# Nanobody variants against antibiotic biosynthesis monooxygenase

The target was antibiotic biosynthesis monooxygenase.

Target sequence: MTYITNVFHMTVEPEALEEFKGLIAQIIALSNKEPETLIYEYSLGQDGRSVHIVERYLTDGVLPHVENTFGPFAERFLKLATIHALYVYGEPPADLRAKLQSFGAVFLAPLAGFARATVAA

Starting nanobody, numbered sequentially along the chain: QLQLVETGGGLVKPGGSLRLSCVVSGFTISLDNMAWVRQAPGKELEWVSSIIVAWGVSYYEDSVKGRFTISTDNAKNTLYLQMSSLKPEDTAVYYCARAEGLFPRARITHWGQGTQVTVSS

Structure prediction before any mutation:
């Protein structure tokens, strides 16, 4: 099995945070129904405005999530959050790499280590 | 290899309208981010508008909000800028551009030859 892991670094201003939580609750609920989405977690920094997303997919799950699940929320999401960086871990095939490149991804190829296989729910 | 060809510029009176087109070859705009930038005589390049084509999310420089509309026709691999309520300060060479990354950190990777827009009495 081949995994793609994405890490976003973003900010959400404190006055937008409650609206942002409401928005991502909807996205999370839909993402939870995607069998190829293995990790989809938002974390808030101690400064109250830094937000990271850690996402892991089976390779074929990335584009359906980005286009079909996230796409309908993208405009509102980007009004509430400012994305500063995207890091992509793994070896995305050429078409996926091109899409992630368009979002400004920094690609990191596997150097060493392992990931245990996960069975999609 | 990559080509971006702008058309639709011309001379127009204040308050008038123009529609700029950019036909793209060598890449598929539906997998990319696109922008319009402009350069007035003796001035630096100014970002005008951009679109995340995959999500249809568009952004505008403050002075053109409500007057300009960026759009795409993905079947024709073409980017548009509909300009209305044109002002003399909109006079510039307008460039279609391919962008990499998400706002605010997107950078221009390719741009065309430009089309002249002149707004004058």
């Amino acid at each position: 099995m081949t995994y793609i892991t994405n890490v976003f670094h973003m900010t959400v201003e404190p006055e937008a945070l409650e609206e942002f939580k409401g928005l991502i609750a909807q996205i999370i609920a839909l993402s939870n129904k995607e069998p190829e989405t293995l990790i989809y977690e938002y974390s808030l920094g101690q400064d109250g405005r830094s937000v990271h997303i850690v996402e892991r997919y089976l390779t074929d799950g990335v584009l359906p999530h980005v286009e079909n699940t996230f796409g309908p929320f993208a405009e509102r999401f980007l009004k509430l959050a400012t994305i500063h960086a995207l890091y992509v871990y793994g070896e995305p095939p050429a078409d996926l790499r091109a899409k992630l490149q368009s979002f400004g991804a920094v690609f990191l190829a596997p150097l060493a280590g392992f990931a245990r296989a996960t069975v999609a729910a | 290899q990559l080509q971006l060809v702008e058309t639709g510029g011309g001379l127009v009176k204040p308050g008038g309208s123009l529609r700029l087109s950019c036909v793209v070859s060598g890449f598929t705009i539906s997998l990319d981010n696109m922008a319009w930038v402009r350069q007035a005589p003796g001035k630096e390049l100014e970002w005008v508008s951009s679109i995340i084509v995959a999500w249809g999310v568009s952004y505008y420089e403050d002075s053109v909000k409500g007057r300009f509309t960026i759009s795409t026709d993905n079947a024709k691999n073409t980017l548009y800028l509909q300009m209305s309520s044109l002002k003399p300060e909109d006079t510039a060479v307008y460039y279609c551009a391919r962008a990499e990354g998400l706002f605010p950190r997107a950078r221009i990777t390719h741009w065309g030859q430009g089309t002249q827009v002149t707004v004058s009495s």

Nothing was measured experimentally; all structures and binding effects were computational predictions.

## Step 1: Leu31 to Asp

Binder Leu31, in CDR1, lightly brushed target Ala98, Lys99 and Ser102. The predicted outcome of mutating it to Asp was a loss of affinity relative to the starting design, which remained the baseline. The variant could not be placed reliably on the target, so its contacts offered no explanation.

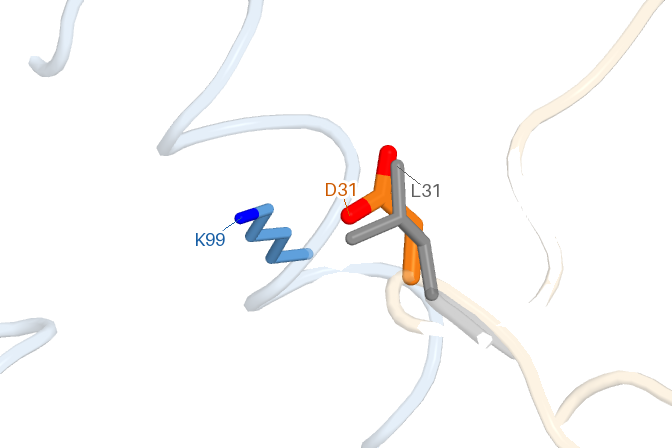
Binder Leu31 to Asp near target Lys99, with the old side chain in gray, the new one in orange and the target in blue. The close-ups each come from a single predicted structure, whose polar contacts are dashed; the discussion ignores those that don't recur across predictions.

## Step 2: Tyr59 to Arg, Leu102 to Gly and Phe103 to Leu

In CDR3, binder Leu102 packed against target Ile83 and Phe103, while the binder's own Phe103 grazed target Ile83. Binder Tyr59, in CDR2, grazed target Leu78. With all three mutated, predicted binding was sharply down, and the baseline stood. No dependable pose emerged. Removing the leucine's hydrophobic packing was a plausible cause, although the mutations were not separated.

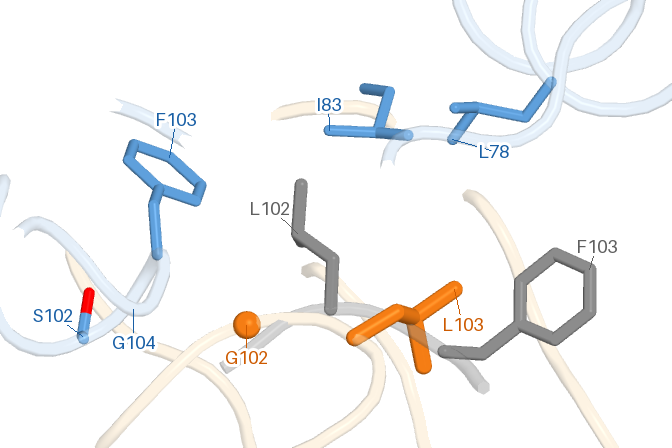
Binder Leu102 to Gly and Phe103 to Leu, with target Leu78, Ile83, Ser102, Phe103 and Gly104.

## Step 3: Asn33 to Val

Binder Asn33, in CDR1, hydrogen-bonded to the backbone of target Ser102. Swapping in Val was predicted to leave the nanobody a weaker binder, and Asn was retained. The new pose was uncertain, but valine's side chain cannot form hydrogen bonds, which probably mattered here.

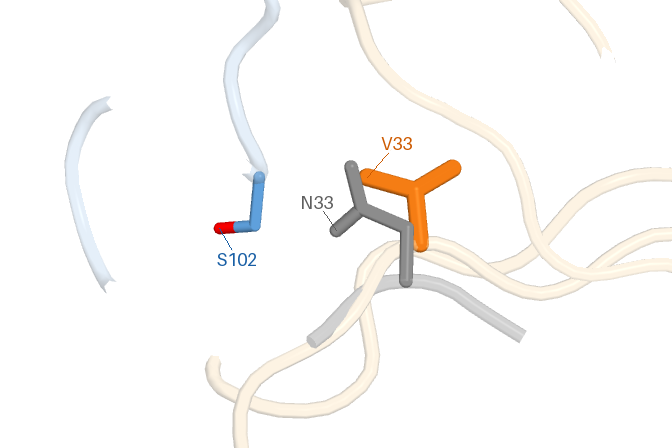
Binder Asn33 to Val beside target Ser102.

## Step 4: Val57 to His

Binder Val57, in CDR2, rested against Ala74 and Glu75 on a target helix. Calculations indicated that His strongly disfavored complex formation, and it was not kept. No binding geometry could be assigned with confidence. The larger, more polar ring may have fitted poorly against the helix.

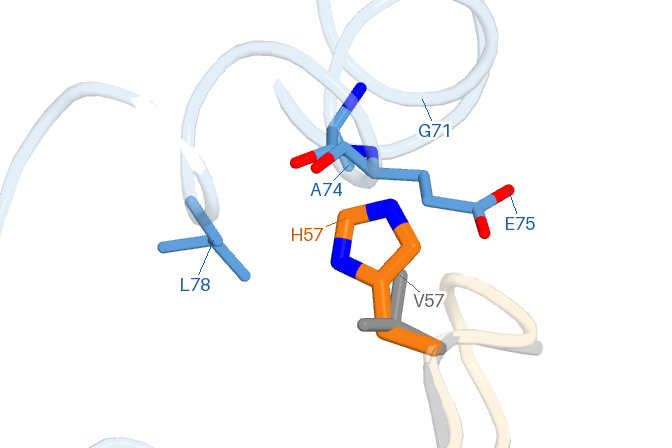
Binder Val57 to His, laid onto the baseline pose, with target Gly71, Ala74, Glu75 and Leu78.

## Step 5: Asp32 to Pro, Tyr59 to His and Leu102 to Arg

Binder Asp32, in CDR1, and Tyr59 made marginal contact with target Ser102 and Leu78, respectively, while binder Leu102 lay against target Ile83 and Phe103. The expected effect of the three mutations was much weaker binding, so the baseline stayed. The complex was not reliably modelled. A charge at a hydrophobic patch or a proline constraining CDR1 could each have contributed.

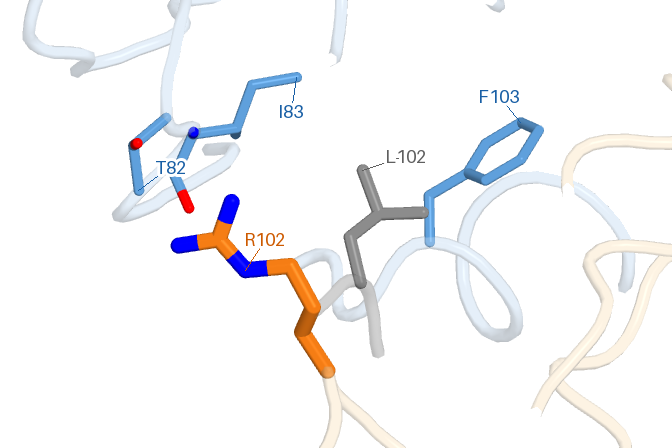
Binder Leu102 to Arg, laid onto the baseline pose, with target Thr82, Ile83 and Phe103.

## Step 6: Val57 to Arg

Arg replaced binder Val57, which contacted target Ala74 and Glu75. The predicted outcome was a large loss of affinity, and Val was retained. The variant had no well-defined pose. Although arginine could in principle pair with target Glu75, the result suggested that compact packing mattered more than complementary charge.

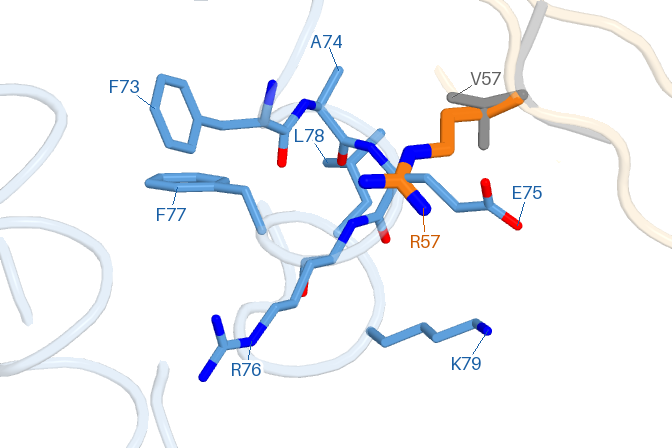
Binder Val57 to Arg, laid onto the baseline pose, with target residues Phe73 through Lys79.

## Step 7: Ala54 to Val

Binder Ala54, in CDR2, had no consistent contact with the target. With Val in its place, predicted binding was sharply up, and this variant became the baseline. Val54 packed against target Glu67, Lys99 and Phe103. Its two extra methyl groups probably filled space beside the aromatic ring and the aliphatic portions of the charged side chains.

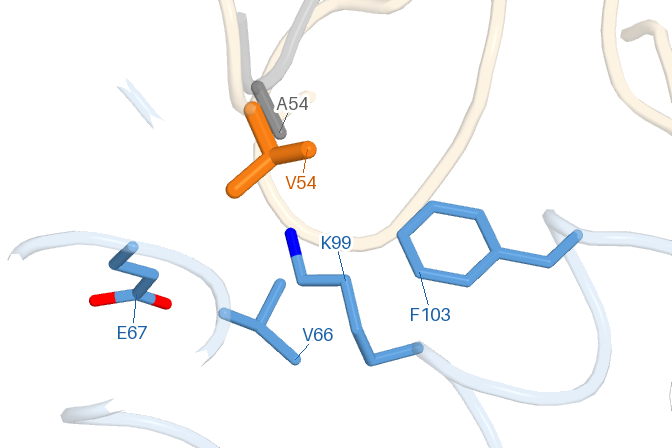
Binder Ala54 to Val among target Val66, Glu67, Lys99 and Phe103.

## Step 8: Val57 to Ile, Glu100 to Ser and Leu102 to Pro

Binder Glu100, in CDR3, packed against and hydrogen-bonded to target Gln101. Binder Val57 contacted target Ala74 and Glu75, and binder Leu102 contacted target Ile83 and Phe103. The three swaps were predicted to leave a far weaker binder and were discarded. No trustworthy pose was obtained. Extra bulk at position 57, shorter reach at 100 or a constrained backbone at 102 might have been responsible.

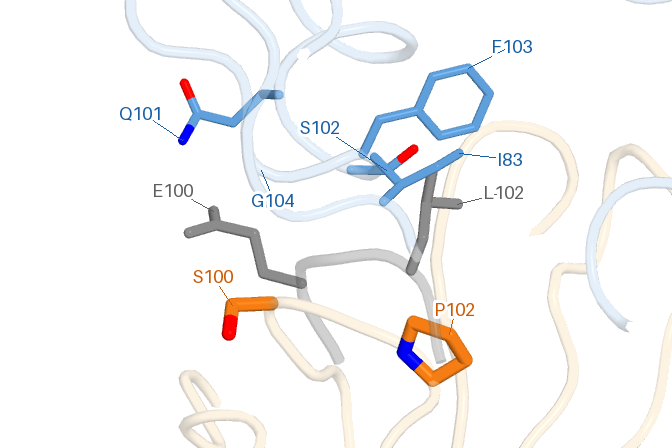
Binder Glu100 to Ser and Leu102 to Pro, laid onto the baseline pose, with target Ile83 and Gln101 through Gly104.

## Step 9: Val57 to Asn

Binder Val57, seated against target Ala74 and Glu75, was mutated to Asn. Calculations indicated that this strongly disfavored complex formation, leaving the baseline unchanged. Placement on the target was uncertain. Because asparagine is close to valine in size, bulk alone seemed insufficient to explain this position, which probably also needed a nonpolar, branched shape.

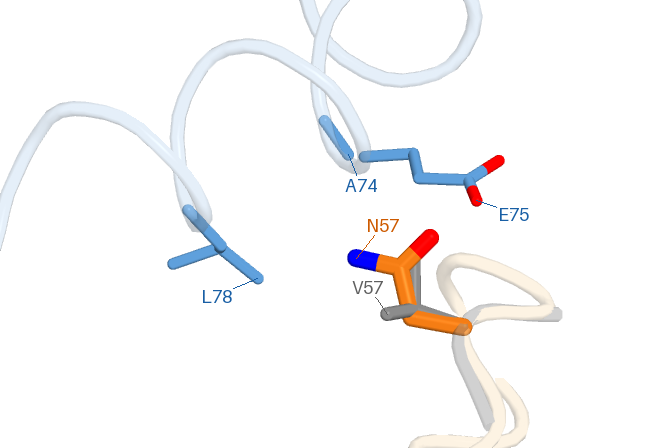
Binder Val57 to Asn, laid onto the baseline pose, with target Ala74, Glu75 and Leu78.

## Step 10: Val54 to Tyr

Binder Val54 sat against target Glu67, Lys99 and Phe103. The expected effect of Tyr was much weaker binding, and Val was kept. Tyr54 packed only against target Phe103, and the pose shifted. Binder Leu31 and Trp55 lost their hydrogen bonds to target Ser102 and Val66, respectively, and binder Val57 moved from target Ala74 to Leu78. Binder Leu102 gained contact with target Gly104. The ring was probably too large for the space that valine filled.

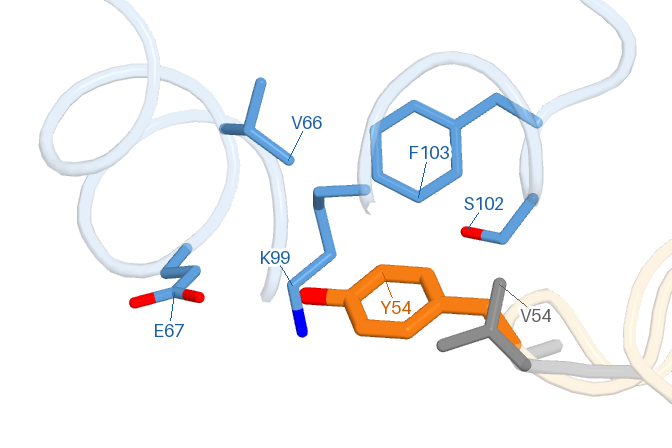
Binder Val54 to Tyr, with the old binder laid onto the new pose, among target Val66, Glu67, Lys99, Ser102 and Phe103.

## Step 11: Phe103 to Gln

Binder Phe103 made no persistent target contact in this baseline. The predicted outcome of mutating it to Gln was a gain of affinity, and the mutation was carried forward alongside Val54. Gln103 hydrogen-bonded to the backbone of Ile83 in a target strand. Its amide probably helped by satisfying a backbone group with which phenylalanine's side chain could not form such a bond.

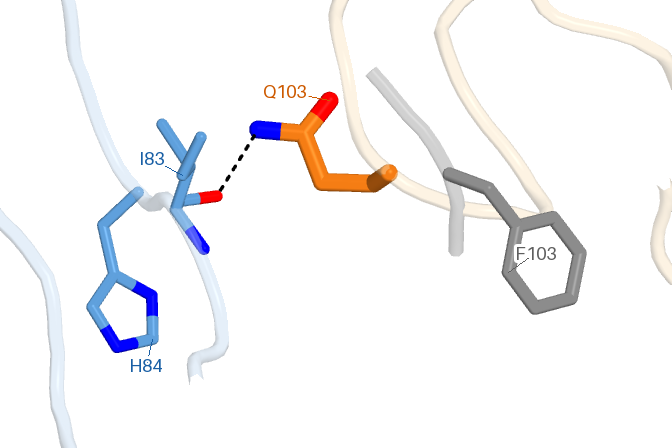
Binder Phe103 to Gln beside target Ile83 and His84.

## Step 12: Ala99 to Thr

Binder Ala99, in CDR3, only skimmed target Ser102. With Thr, predicted binding was essentially flat, and the baseline was retained. Thr99 made the same marginal contact, suggesting that its added hydroxyl and methyl groups contributed little to the interface.

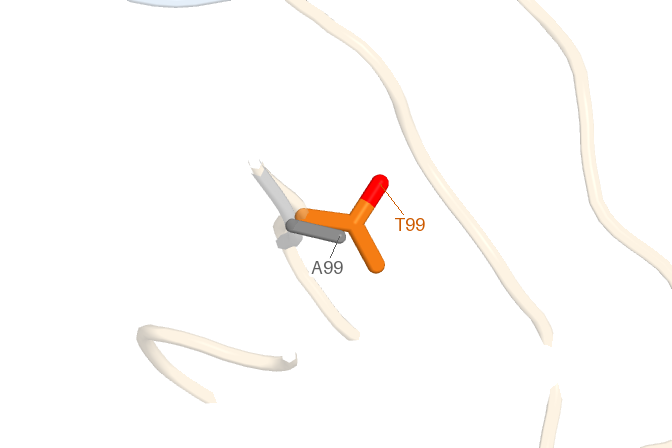
Binder Ala99 to Thr, with no target residue close enough to be drawn.

## Step 13: Gln103 to Leu

Binder Gln103 hydrogen-bonded to the backbone of target Ile83. Swapping in Leu was predicted to weaken binding, so Gln stayed. Leu103 only brushed target Thr82 and Ile83. Binder Arg105 gained a hydrogen bond to the backbone of target His84, but binder Asp32 and Leu102 lost their packing against target Ser102 and Ile83, respectively. As with phenylalanine, a nonpolar side chain apparently could not replace the amide.

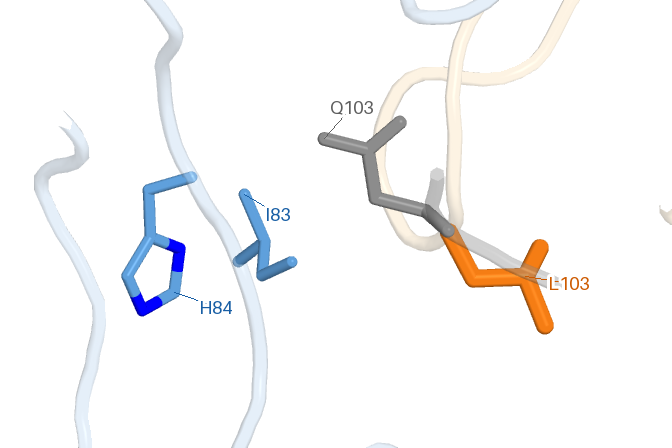
Binder Gln103 to Leu beside target Ile83 and His84.

## Step 14: Val54 to Arg

In this baseline, binder Val54 packed against target Phe103. Calculations indicated that Arg strongly disfavored complex formation, and it was rejected. Arg54 formed a salt bridge with target Glu67, and the backbone of binder Ser58 gained a hydrogen bond to target Lys79. However, binder Trp55 lost its hydrogen bond to target Val66, and binder Asp32 and Val57 lost packing against target Ser102 and Ala74, respectively. Like tyrosine, the large side chain probably disrupted neighboring contacts.

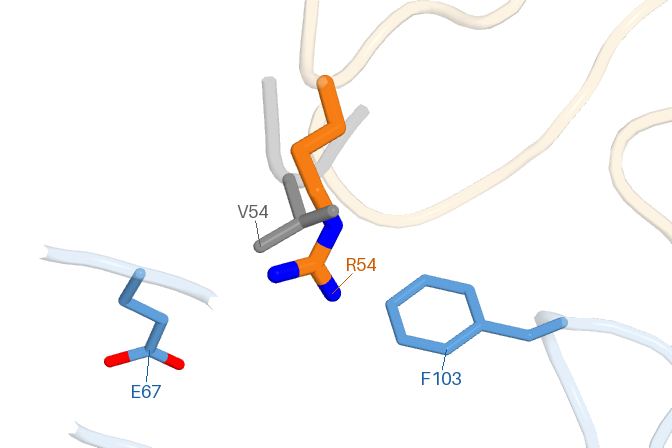
Binder Val54 to Arg with target Glu67 and Phe103.

## Step 15: Leu31 to Asp, Asp32 to Ala and Ala99 to Thr

All three binder residues met target Ser102: Leu31 hydrogen-bonded through its own backbone, Asp32 packed against it, and Ala99 grazed it. The expected effect of the combined mutations was stronger binding, and the variant became the baseline. Asp31 packed against target Ala98 and Lys99 and formed a salt bridge with the lysine, while Ala32 and Thr99 touched target Ser102 only lightly.

Asp31 alone had lowered predicted affinity in step 1. Removing the adjacent negative charge, or the presence of binder Val54 and Gln103, may have allowed the salt bridge to form. The gain could not be assigned to any single mutation.

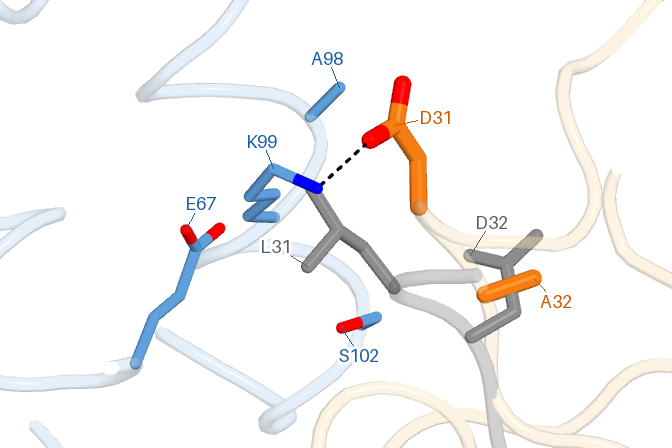
Binder Leu31 to Asp and Asp32 to Ala, with target Glu67, Ala98, Lys99 and Ser102.

## The resulting design and its interface

The best design carried Leu31 to Asp, Asp32 to Ala, Ala54 to Val, Ala99 to Thr and Phe103 to Gln. It was predicted to bind far better than the start, with a confidently modelled interface.

Final sequence: QLQLVETGGGLVKPGGSLRLSCVVSGFTISDANMAWVRQAPGKELEWVSSIIVVWGVSYYEDSVKGRFTISTDNAKNTLYLQMSSLKPEDTAVYYCARTEGLQPRARITHWGQGTQVTVSS

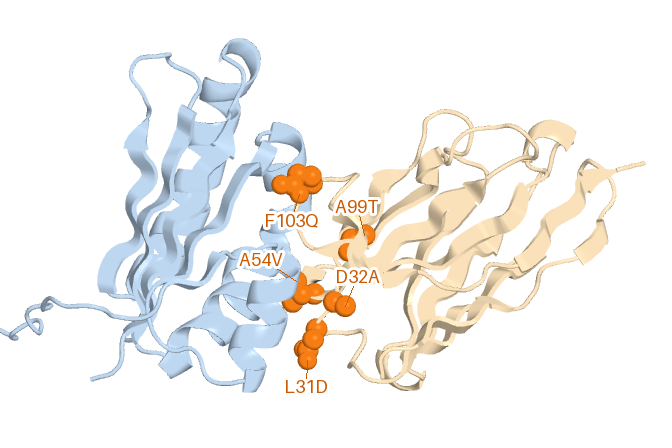
The whole final complex, with the target in pale blue, the binder in pale orange and side chains that differ from the start as orange spheres.

The predictions favored a hydrophobic center on this largely helical site. Binder Trp55, which was never varied, packed against target Val66, Phe70, Gly71, Ala74, Leu78 and Phe103 and hydrogen-bonded to the Val66 backbone. Compact valines were preferred beside it at binder positions 54 and 57. Binder Leu102 covered target Ile83 and Phe103, and every variant replacing it fared far worse, although each carried other mutations.

Around that center, the predictions favored amides at binder positions 33 and 103, bonding to the backbones of target Ser102 and Ile83, respectively. Further hydrogen bonds joined binder Glu100 to target Gln101, and the backbones of binder Ser30 and Gly101 to target Lys99 and Ser102. An acidic residue at binder position 31, facing target Lys99, was favored only in combination with other mutations. The predictions argued against large residues at binder position 54, even one offering a salt bridge, against polar or charged residues at 57, and against nonpolar replacements at 33 and 103.